# Nanobody design against a Chloroflexota GIY-YIG protein

The target is a GIY-YIG domain-containing protein from an unclassified Chloroflexota bacterium. Its site combines a strand, Trp50 to Glu53, with a helical stretch from Leu78 to Gly96. All structures and binding outcomes here come from prediction, not from laboratory measurement.

Target sequence: MTFYIYILLCADETYYTGLTSDLTRRLREHTSGKDHRAFTYSRRPVKLVWFEEIGDKETARLREKQVKNMRREKKEALAQNGKDSLEDALKSLDKGQRFKESRGNSG

Starting nanobody: QVQLVESGGGLVQPGGSLRLSCAASGFTFSIFAMGWFRQDPGKEREFVAALDSNGRSAAYADSVKGRFTISRDNAKNTLYLQMNNPKPEDTAVYYCARGKGNAPYIPEEYFSYWGQGTQVTVSS

Predicted complex (target, then binder):
């Protein structure tokens, strides 16, 4: 089952990090205003500025925590097409850490 | 079913040009970053270029920078690689790849689907 971690840029310029198995549906929920208690409700309109596909739920939750805990400057770099995220990935590879992936099932 | 089909490979002379195409189907092409990789027999797959989902931000391997241009046409679900001034060391099988998100990363673990490849041979 595929999961998506995503960042929205809100109208007040705050960033929202989310995790979903259905990105299209979740984006429609954020924009429609059906959930008056959602963080994004009073901050509409929102813009999808970054996302990452992950094939494993446990890995997705760990990655969501990592992205949610990023400082604002790093989230801004992700929104600008991943410049700082690329550097972070290279540092993780240098440290022997690898982003886990279920590539064998993708095709 | 995600499919990526490369075309446009073949024999080219040094100093010439060649344009590779990758036809995409089975997913929403316009929201994913895309990339080109290449591989010689017996060697590891090498990054060539990657392009973000809207075609505005690109990354290139140092060995092709200034000679190759990655581009996309989201209306036609097609990724391109324009190869200008190719050199014999550019001889390889070229693979189209779909990214795991909208951003153009370099390491191959950030790509989830791959085409069958197209051979490019640069005569010496």

Numbering runs sequentially along each chain, without an antibody scheme. Every mutation is in the binder, and each trial is built on and compared with the reference, the best design so far.

## CDR3 and the target strand

Trial 1 changes asparagine 102 to glycine, isoleucine 106 to alanine and serine 112 to tyrosine. Predicted affinity falls sharply. In the reference, Asn102 hydrogen-bonds to the backbone of target Val49 and Phe51 and rests against Trp50 and Phe51, while the other two residues make little or no contact. The variant has no reliable pose, and losing the amide side chain is a plausible cause.

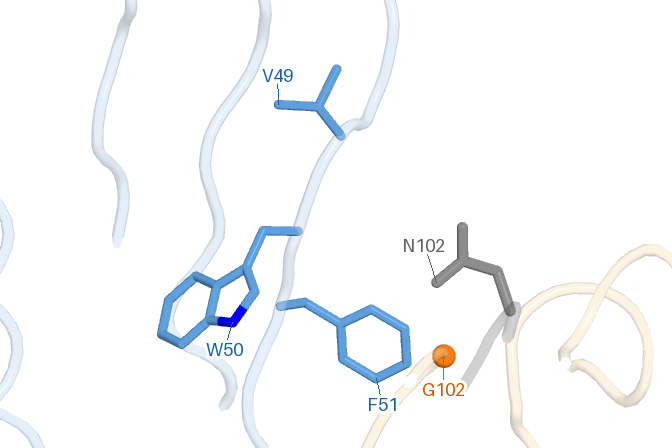
Asparagine 102 to glycine near target Val49, Trp50 and Phe51, with the old side chain gray, the new orange and target residues blue. In every panel, a dashed line is a polar contact in that particular model; the description keeps to bonds found in a majority of the models.

Trial 2 combines phenylalanine 32 to glycine, tyrosine 105 to alanine, tyrosine 110 to phenylalanine and serine 112 to aspartate, and comes out far behind in the prediction. Two contacting rings disappear: Phe32 lies against target Phe51, and Tyr105 hydrogen-bonds to target Trp50 while covering Ser85 and Leu86. Either loss could explain the uncertain placement.

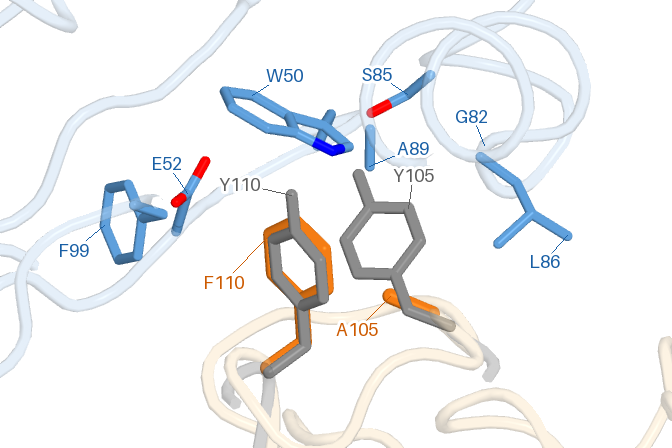
Tyrosine 110 to phenylalanine and tyrosine 105 to alanine, overlaid on the reference pose near target Trp50, Glu52, Ser85 and Leu86.

Trial 3 makes phenylalanine 32 to isoleucine, arginine 98 to histidine, lysine 100 to tyrosine and tyrosine 110 to leucine. It is predicted to bind far more weakly. Arg98 forms a salt bridge with target Glu53, which the shorter, mostly neutral histidine is unlikely to preserve. No dependable pose is available to check this.

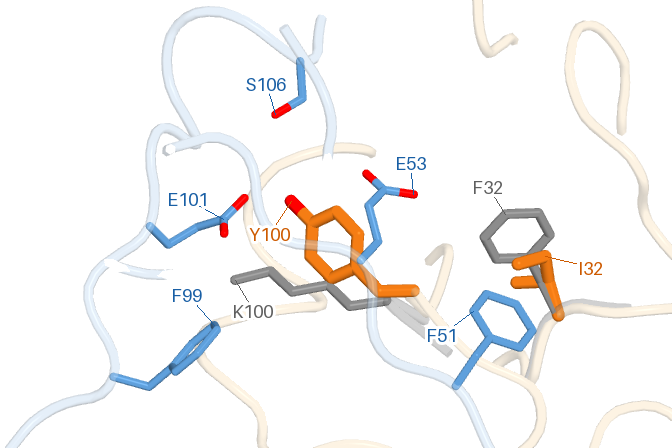
Lysine 100 to tyrosine and phenylalanine 32 to isoleucine, overlaid on the reference pose near target Phe51 and Glu53.

Trial 4 introduces serine 57 to phenylalanine, lysine 100 to leucine, proline 104 to asparagine and proline 107 to phenylalanine. Predicted affinity falls. Lys100 bonds to target Glu53 backbone to backbone, which leucine could also do, while Pro104 sits against target Asn81. Removing both prolines may loosen CDR3, though the pose is too uncertain to tell.

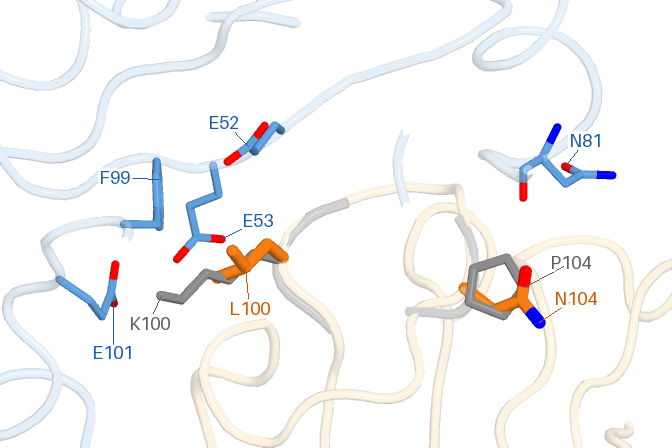
Lysine 100 to leucine and proline 104 to asparagine, overlaid on the reference pose near target Glu52, Glu53 and Asn81.

Trial 5 changes glycine 101 to arginine, asparagine 102 to threonine, tyrosine 105 to phenylalanine and serine 112 to aspartate. The set is predicted to diminish binding greatly, and the binder finds no settled position. Threonine shortens the polar reach of Asn102, phenylalanine lacks the hydroxyl that probably bonds to target Trp50, and arginine may crowd the strand.

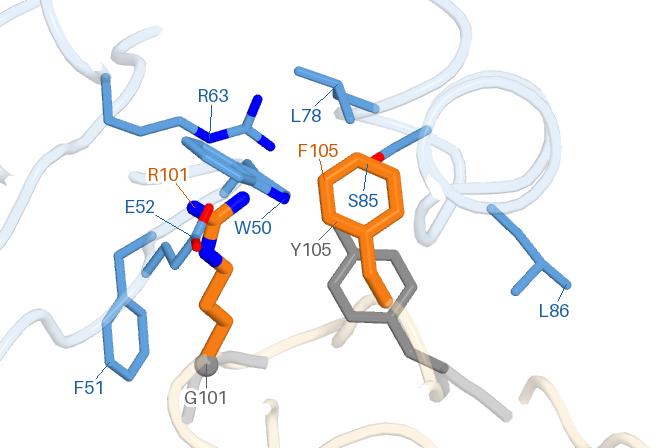
Tyrosine 105 to phenylalanine and glycine 101 to arginine, overlaid on the reference pose near target Trp50, Phe51 and Glu52.

## The loops around target Phe51, Glu53 and Asn81

Trial 6, with phenylalanine 32 to leucine, phenylalanine 111 to glycine and tyrosine 113 to isoleucine, comes out behind in the prediction. Of the three original residues, only Phe32 makes a substantial contact, with target Phe51. Phe111 may instead support the loop internally, but no trustworthy pose emerges to separate these effects.

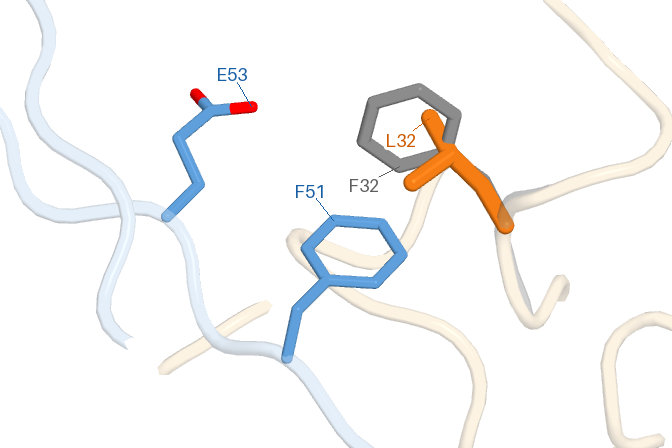
Phenylalanine 32 to leucine, overlaid on the reference pose beside target Phe51 and Glu53.

Trial 7 tests lysine 100 to glycine, asparagine 102 to valine, proline 107 to aspartate and tyrosine 110 to leucine. Predicted affinity drops steeply. Glycine can still offer a backbone bond to target Glu53, whereas valine's side chain cannot hydrogen-bond to the strand. That makes position 102 the likelier reason for the unresolved pose.

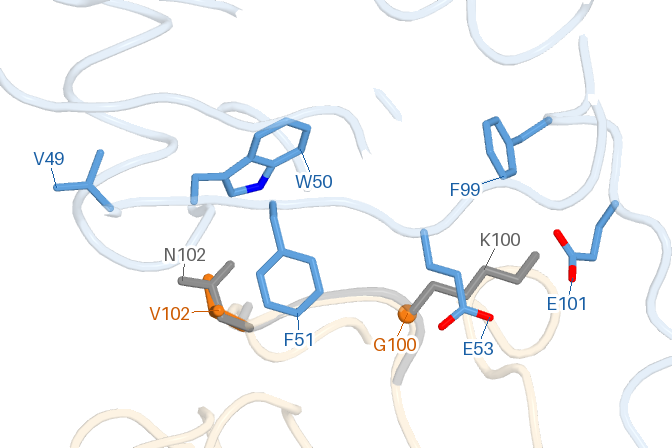
Asparagine 102 to valine and lysine 100 to glycine, overlaid on the reference pose along target Val49, Trp50, Phe51 and Glu53.

Trial 8 pairs glycine 101 to leucine and alanine 103 to valine with tyrosine 110 to isoleucine and tyrosine 113 to lysine. It is predicted to bind much more weakly, with no clear placement. Gly101 grazes target Phe51 and Glu52, and Ala103 rests on target Asn81, so larger side chains may not fit.

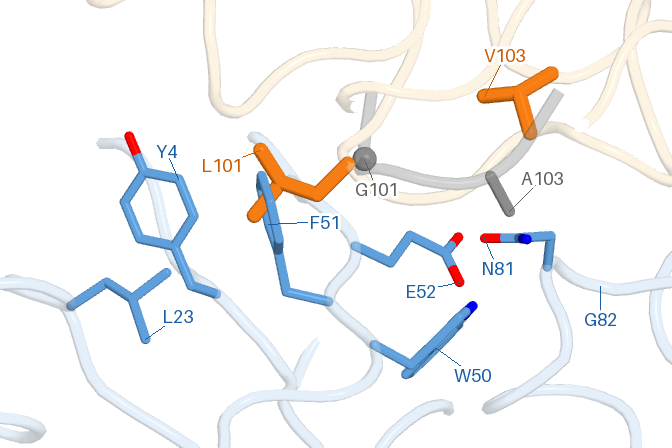
Glycine 101 to leucine and alanine 103 to valine, overlaid on the reference pose near target Phe51, Glu52 and Asn81.

Trial 9 makes serine 57 to aspartate, proline 107 to glutamate and serine 112 to glycine, and comes out ahead in the prediction. Ser57 only brushes target Asn81, Ser112 only brushes target Glu53, and Pro107 has no lasting contact. None of the replacements holds a contact either, so although the pose shifts, contacts do not explain the gain. All three mutations carry forward into the new reference.

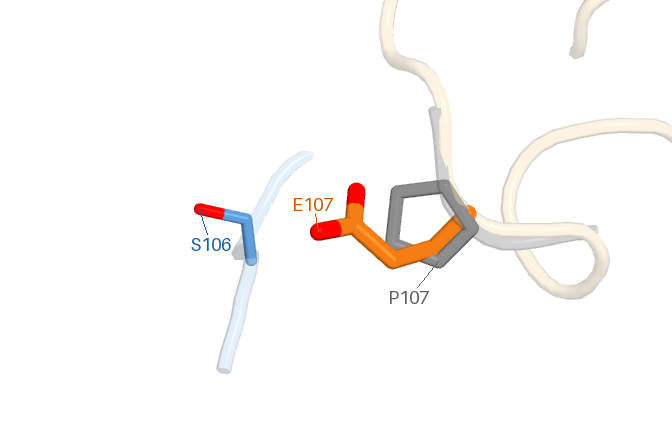
Proline 107 to glutamate near target Ser106, with the earlier binder overlaid on the new pose.

## The target helices and the neighboring strand

Trial 10 changes isoleucine 31 to valine, asparagine 54 to isoleucine, lysine 100 to glycine and tyrosine 110 to glutamate. Predicted affinity rises sharply. Val31 keeps the contact with target Phe51 and adds Ser92 and Leu93. Ile54 lies against target Ser85 and Asp88, where asparagine made no lasting contact. Gly100 retains the backbone bond to target Glu53. Glu110 gives up tyrosine's contact with target Asn105 and sits near target Glu52, a potentially repulsive pairing.

The pose shifts again. Binder Phe32 moves from target Phe51 to Glu53, and binder Asn102 leaves target Val49 and Trp50 to hydrogen-bond with Ser85 and the Gly82 backbone. Fuller coverage of the helical surface probably explains the gain, though no single mutation can take the credit. All four enter the reference.

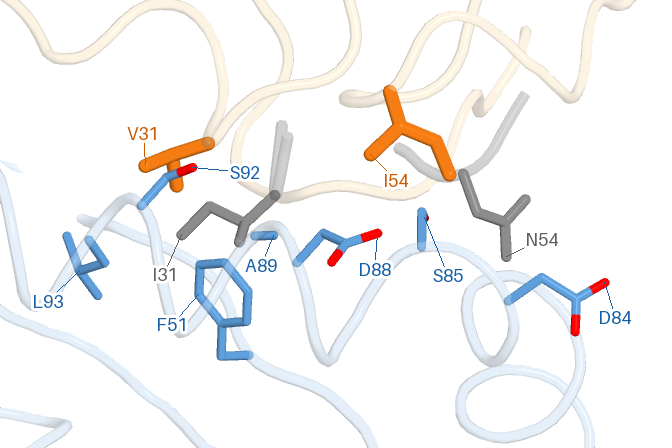
Isoleucine 31 to valine and asparagine 54 to isoleucine against target Phe51, Ser85, Asp88, Ser92 and Leu93.

Trial 11 combines aspartate 52 to serine, aspartate 57 to serine and tyrosine 105 to aspartate. It lands far behind in the prediction. Tyr105 bonds to target Trp50 and now leans on Leu78, and the short, charged aspartate keeps neither contact. Contacts at binder positions 52 and 57 are unchanged, which points to the lost tyrosine.

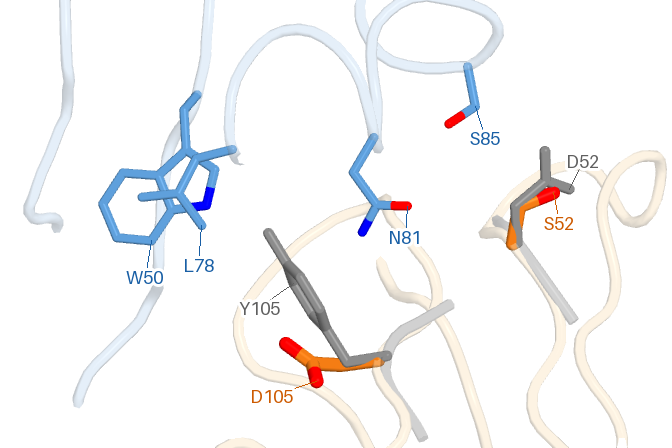
Tyrosine 105 to aspartate and aspartate 52 to serine near target Trp50, Leu78, Asn81 and Ser85.

Trial 12 introduces valine 31 to isoleucine, asparagine 102 to glycine and glutamate 108 to arginine. These are predicted to diminish binding severely, leaving no credible pose. Glycine has no side chain to replace Asn102's bonds to target Gly82 and Ser85 or its fit against Leu86 and Ala89. Isoleucine may also suit the shifted pose less well than valine.

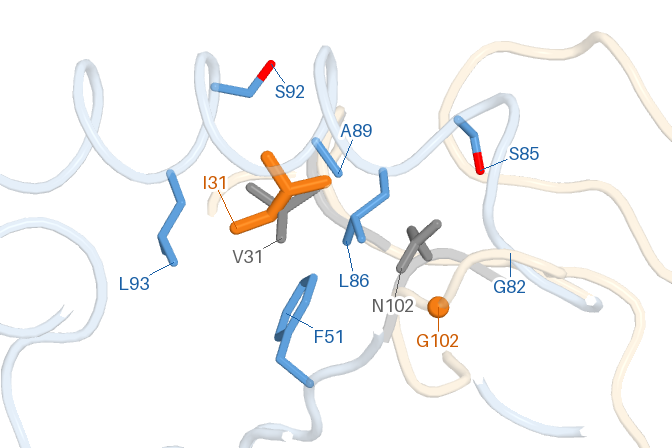
Asparagine 102 to glycine and valine 31 to isoleucine, overlaid on the reference pose near target Phe51, Gly82, Ser85 and Leu93.

## CDR1 and target Ser92

Trial 13 makes serine 30 to glycine, valine 31 to tryptophan, phenylalanine 32 to aspartate and tyrosine 105 to leucine. Predicted affinity falls a long way. Glycine removes the hydroxyl available to bond with target Ser92, tryptophan may overfill valine's niche, and aspartate would put a negative charge near target Glu53. With Tyr105 also gone and the pose uncertain, the cause cannot be isolated.

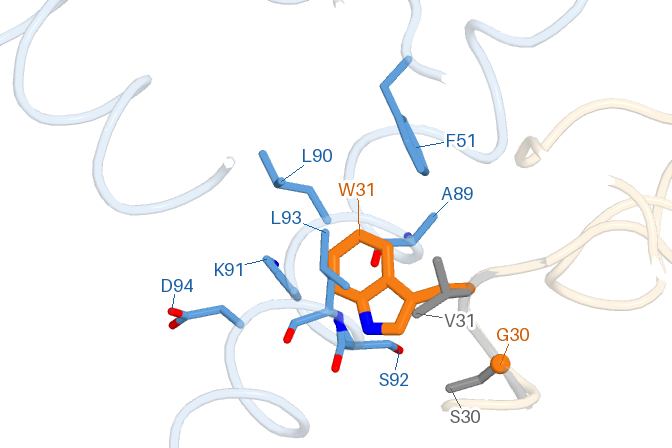
Valine 31 to tryptophan and serine 30 to glycine, overlaid on the reference pose near target Phe51, Ser92 and Leu93.

Trial 14 changes serine 30 to histidine, asparagine 102 to threonine and tyrosine 105 to asparagine, and is predicted to bind far more weakly. The binder cannot be placed reliably. Both CDR3 replacements are polar but shorter, suggesting that reach and shape matter for meeting target Gly82, Ser85 and Trp50.

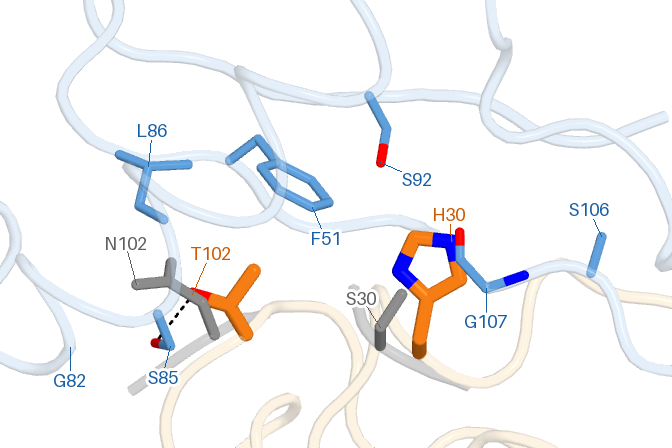
Asparagine 102 to threonine and serine 30 to histidine near target Gly82, Ser85, Leu86 and Ser92.

Trial 15 tests serine 30 to aspartate, valine 31 to isoleucine, phenylalanine 32 to tyrosine and alanine 103 to asparagine. It comes out far behind in the prediction. Each mutation enlarges a residue already touching the target, at Ser92, Phe51, Glu53 and Asn81 respectively. Crowding is plausible, though no firm pose confirms it.

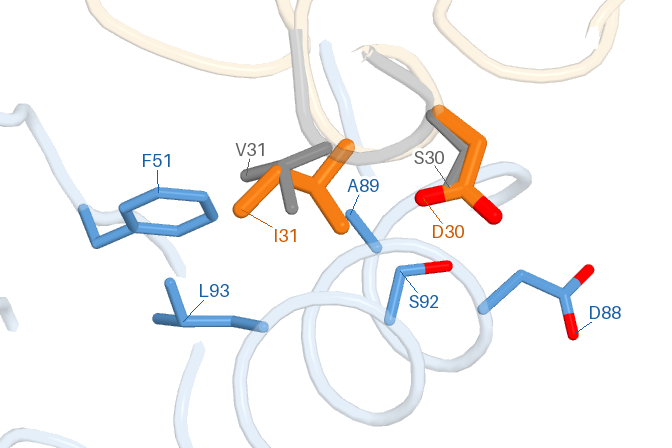
Valine 31 to isoleucine and serine 30 to aspartate, overlaid on the reference pose near target Phe51, Asp88, Ser92 and Leu93.

## The strand edge and the adjoining helix

Trial 16 combines serine 30 to histidine, phenylalanine 32 to asparagine, aspartate 52 to glycine and glycine 100 to arginine. Predicted affinity falls sharply. His30 still bonds to target Ser92, but Asn32 loses Phe32's contact with target Glu53. Arg100 trades the backbone bond to Glu53 for contact with target Glu52 and approaches the like-charged target Arg63.

Binder Thr28 also leaves target Ser92, and Val31 leaves target Phe51 and Leu93. New contacts from binder Ala103 and Pro104 to target Leu78 and Asn81 apparently do not compensate.

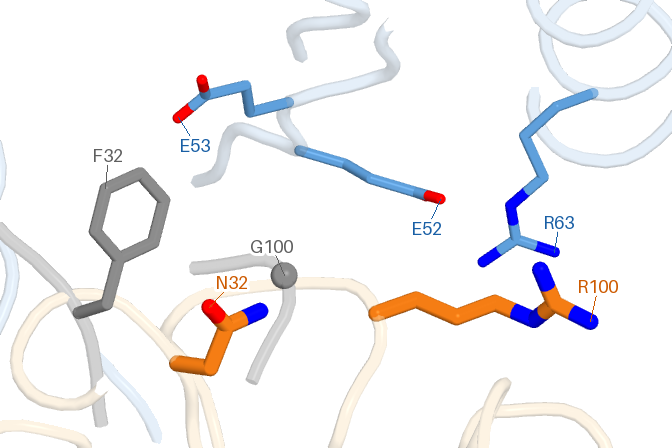
Glycine 100 to arginine and phenylalanine 32 to asparagine near target Glu52, Glu53 and Arg63.

Trial 17 makes isoleucine 54 to valine, glycine 101 to asparagine, tyrosine 105 to asparagine and tyrosine 113 to histidine. It is predicted to bind much more weakly and has no convincing pose. Valine may reach target Ser85 and Asp88 less well, Asn101 adds bulk beside target Phe51, and the ring that meets target Trp50 and Leu78 is again missing.

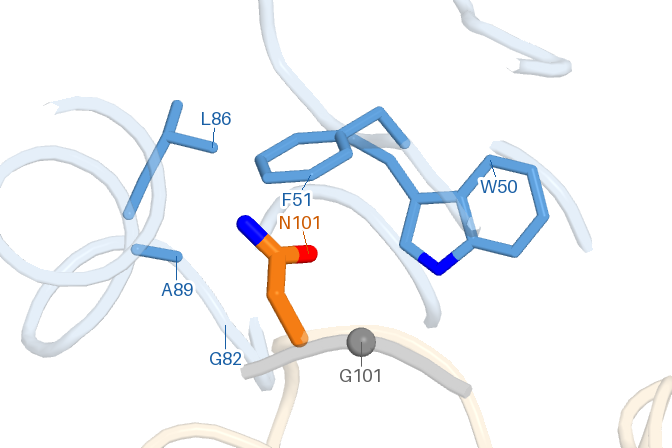
Glycine 101 to asparagine near target Trp50, Phe51, Gly82, Leu86 and Ala89.

## What the predictions favor

The best design comes from trial 10 and includes the mutations of trial 9. It is predicted to bind far more tightly than the start, with moderate confidence in its interface.

Final nanobody: QVQLVESGGGLVQPGGSLRLSCAASGFTFSVFAMGWFRQDPGKEREFVAALDSIGRDAAYADSVKGRFTISRDNAKNTLYLQMNNPKPEDTAVYYCARGGGNAPYIEEEEFGYWGQGTQVTVSS

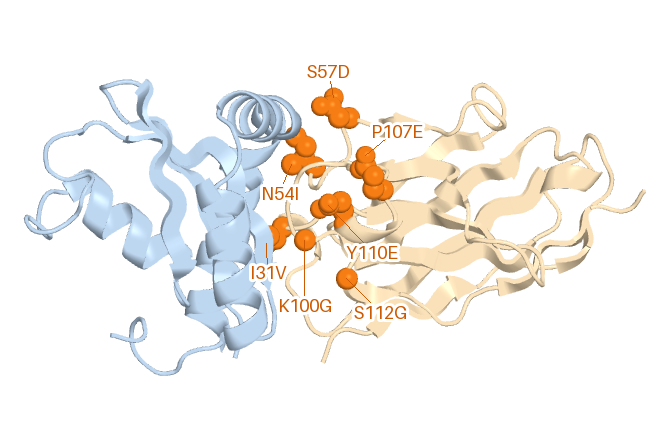
The final complex, with the target pale blue, the binder pale orange and side chains that differ from the start as orange spheres.

The predictions favor a binder that spans the strand and the helices. Because mutations always come in groups, the preferences at each position are inferences.

In CDR3, the models favor an amide at 102 for target Gly82 and Ser85, and tyrosine at 105 for target Trp50 and Leu78. Every variant replacing either comes out far behind in the prediction. Target Glu53 takes a positive charge from Arg98, a backbone bond from Gly100 and a ring from Phe32. On the helical side, compact hydrophobic residues suit binder positions 31 and 54, while Thr28 and Ser30 meet target Ser92.

The predictions argue against bulk at binder positions 31, 101 and 103, against replacing Phe32, and against arginine at 100 near target Arg63. Binder Glu110 remains an open question, since its charge sits near target Glu52 and no trial tests it alone.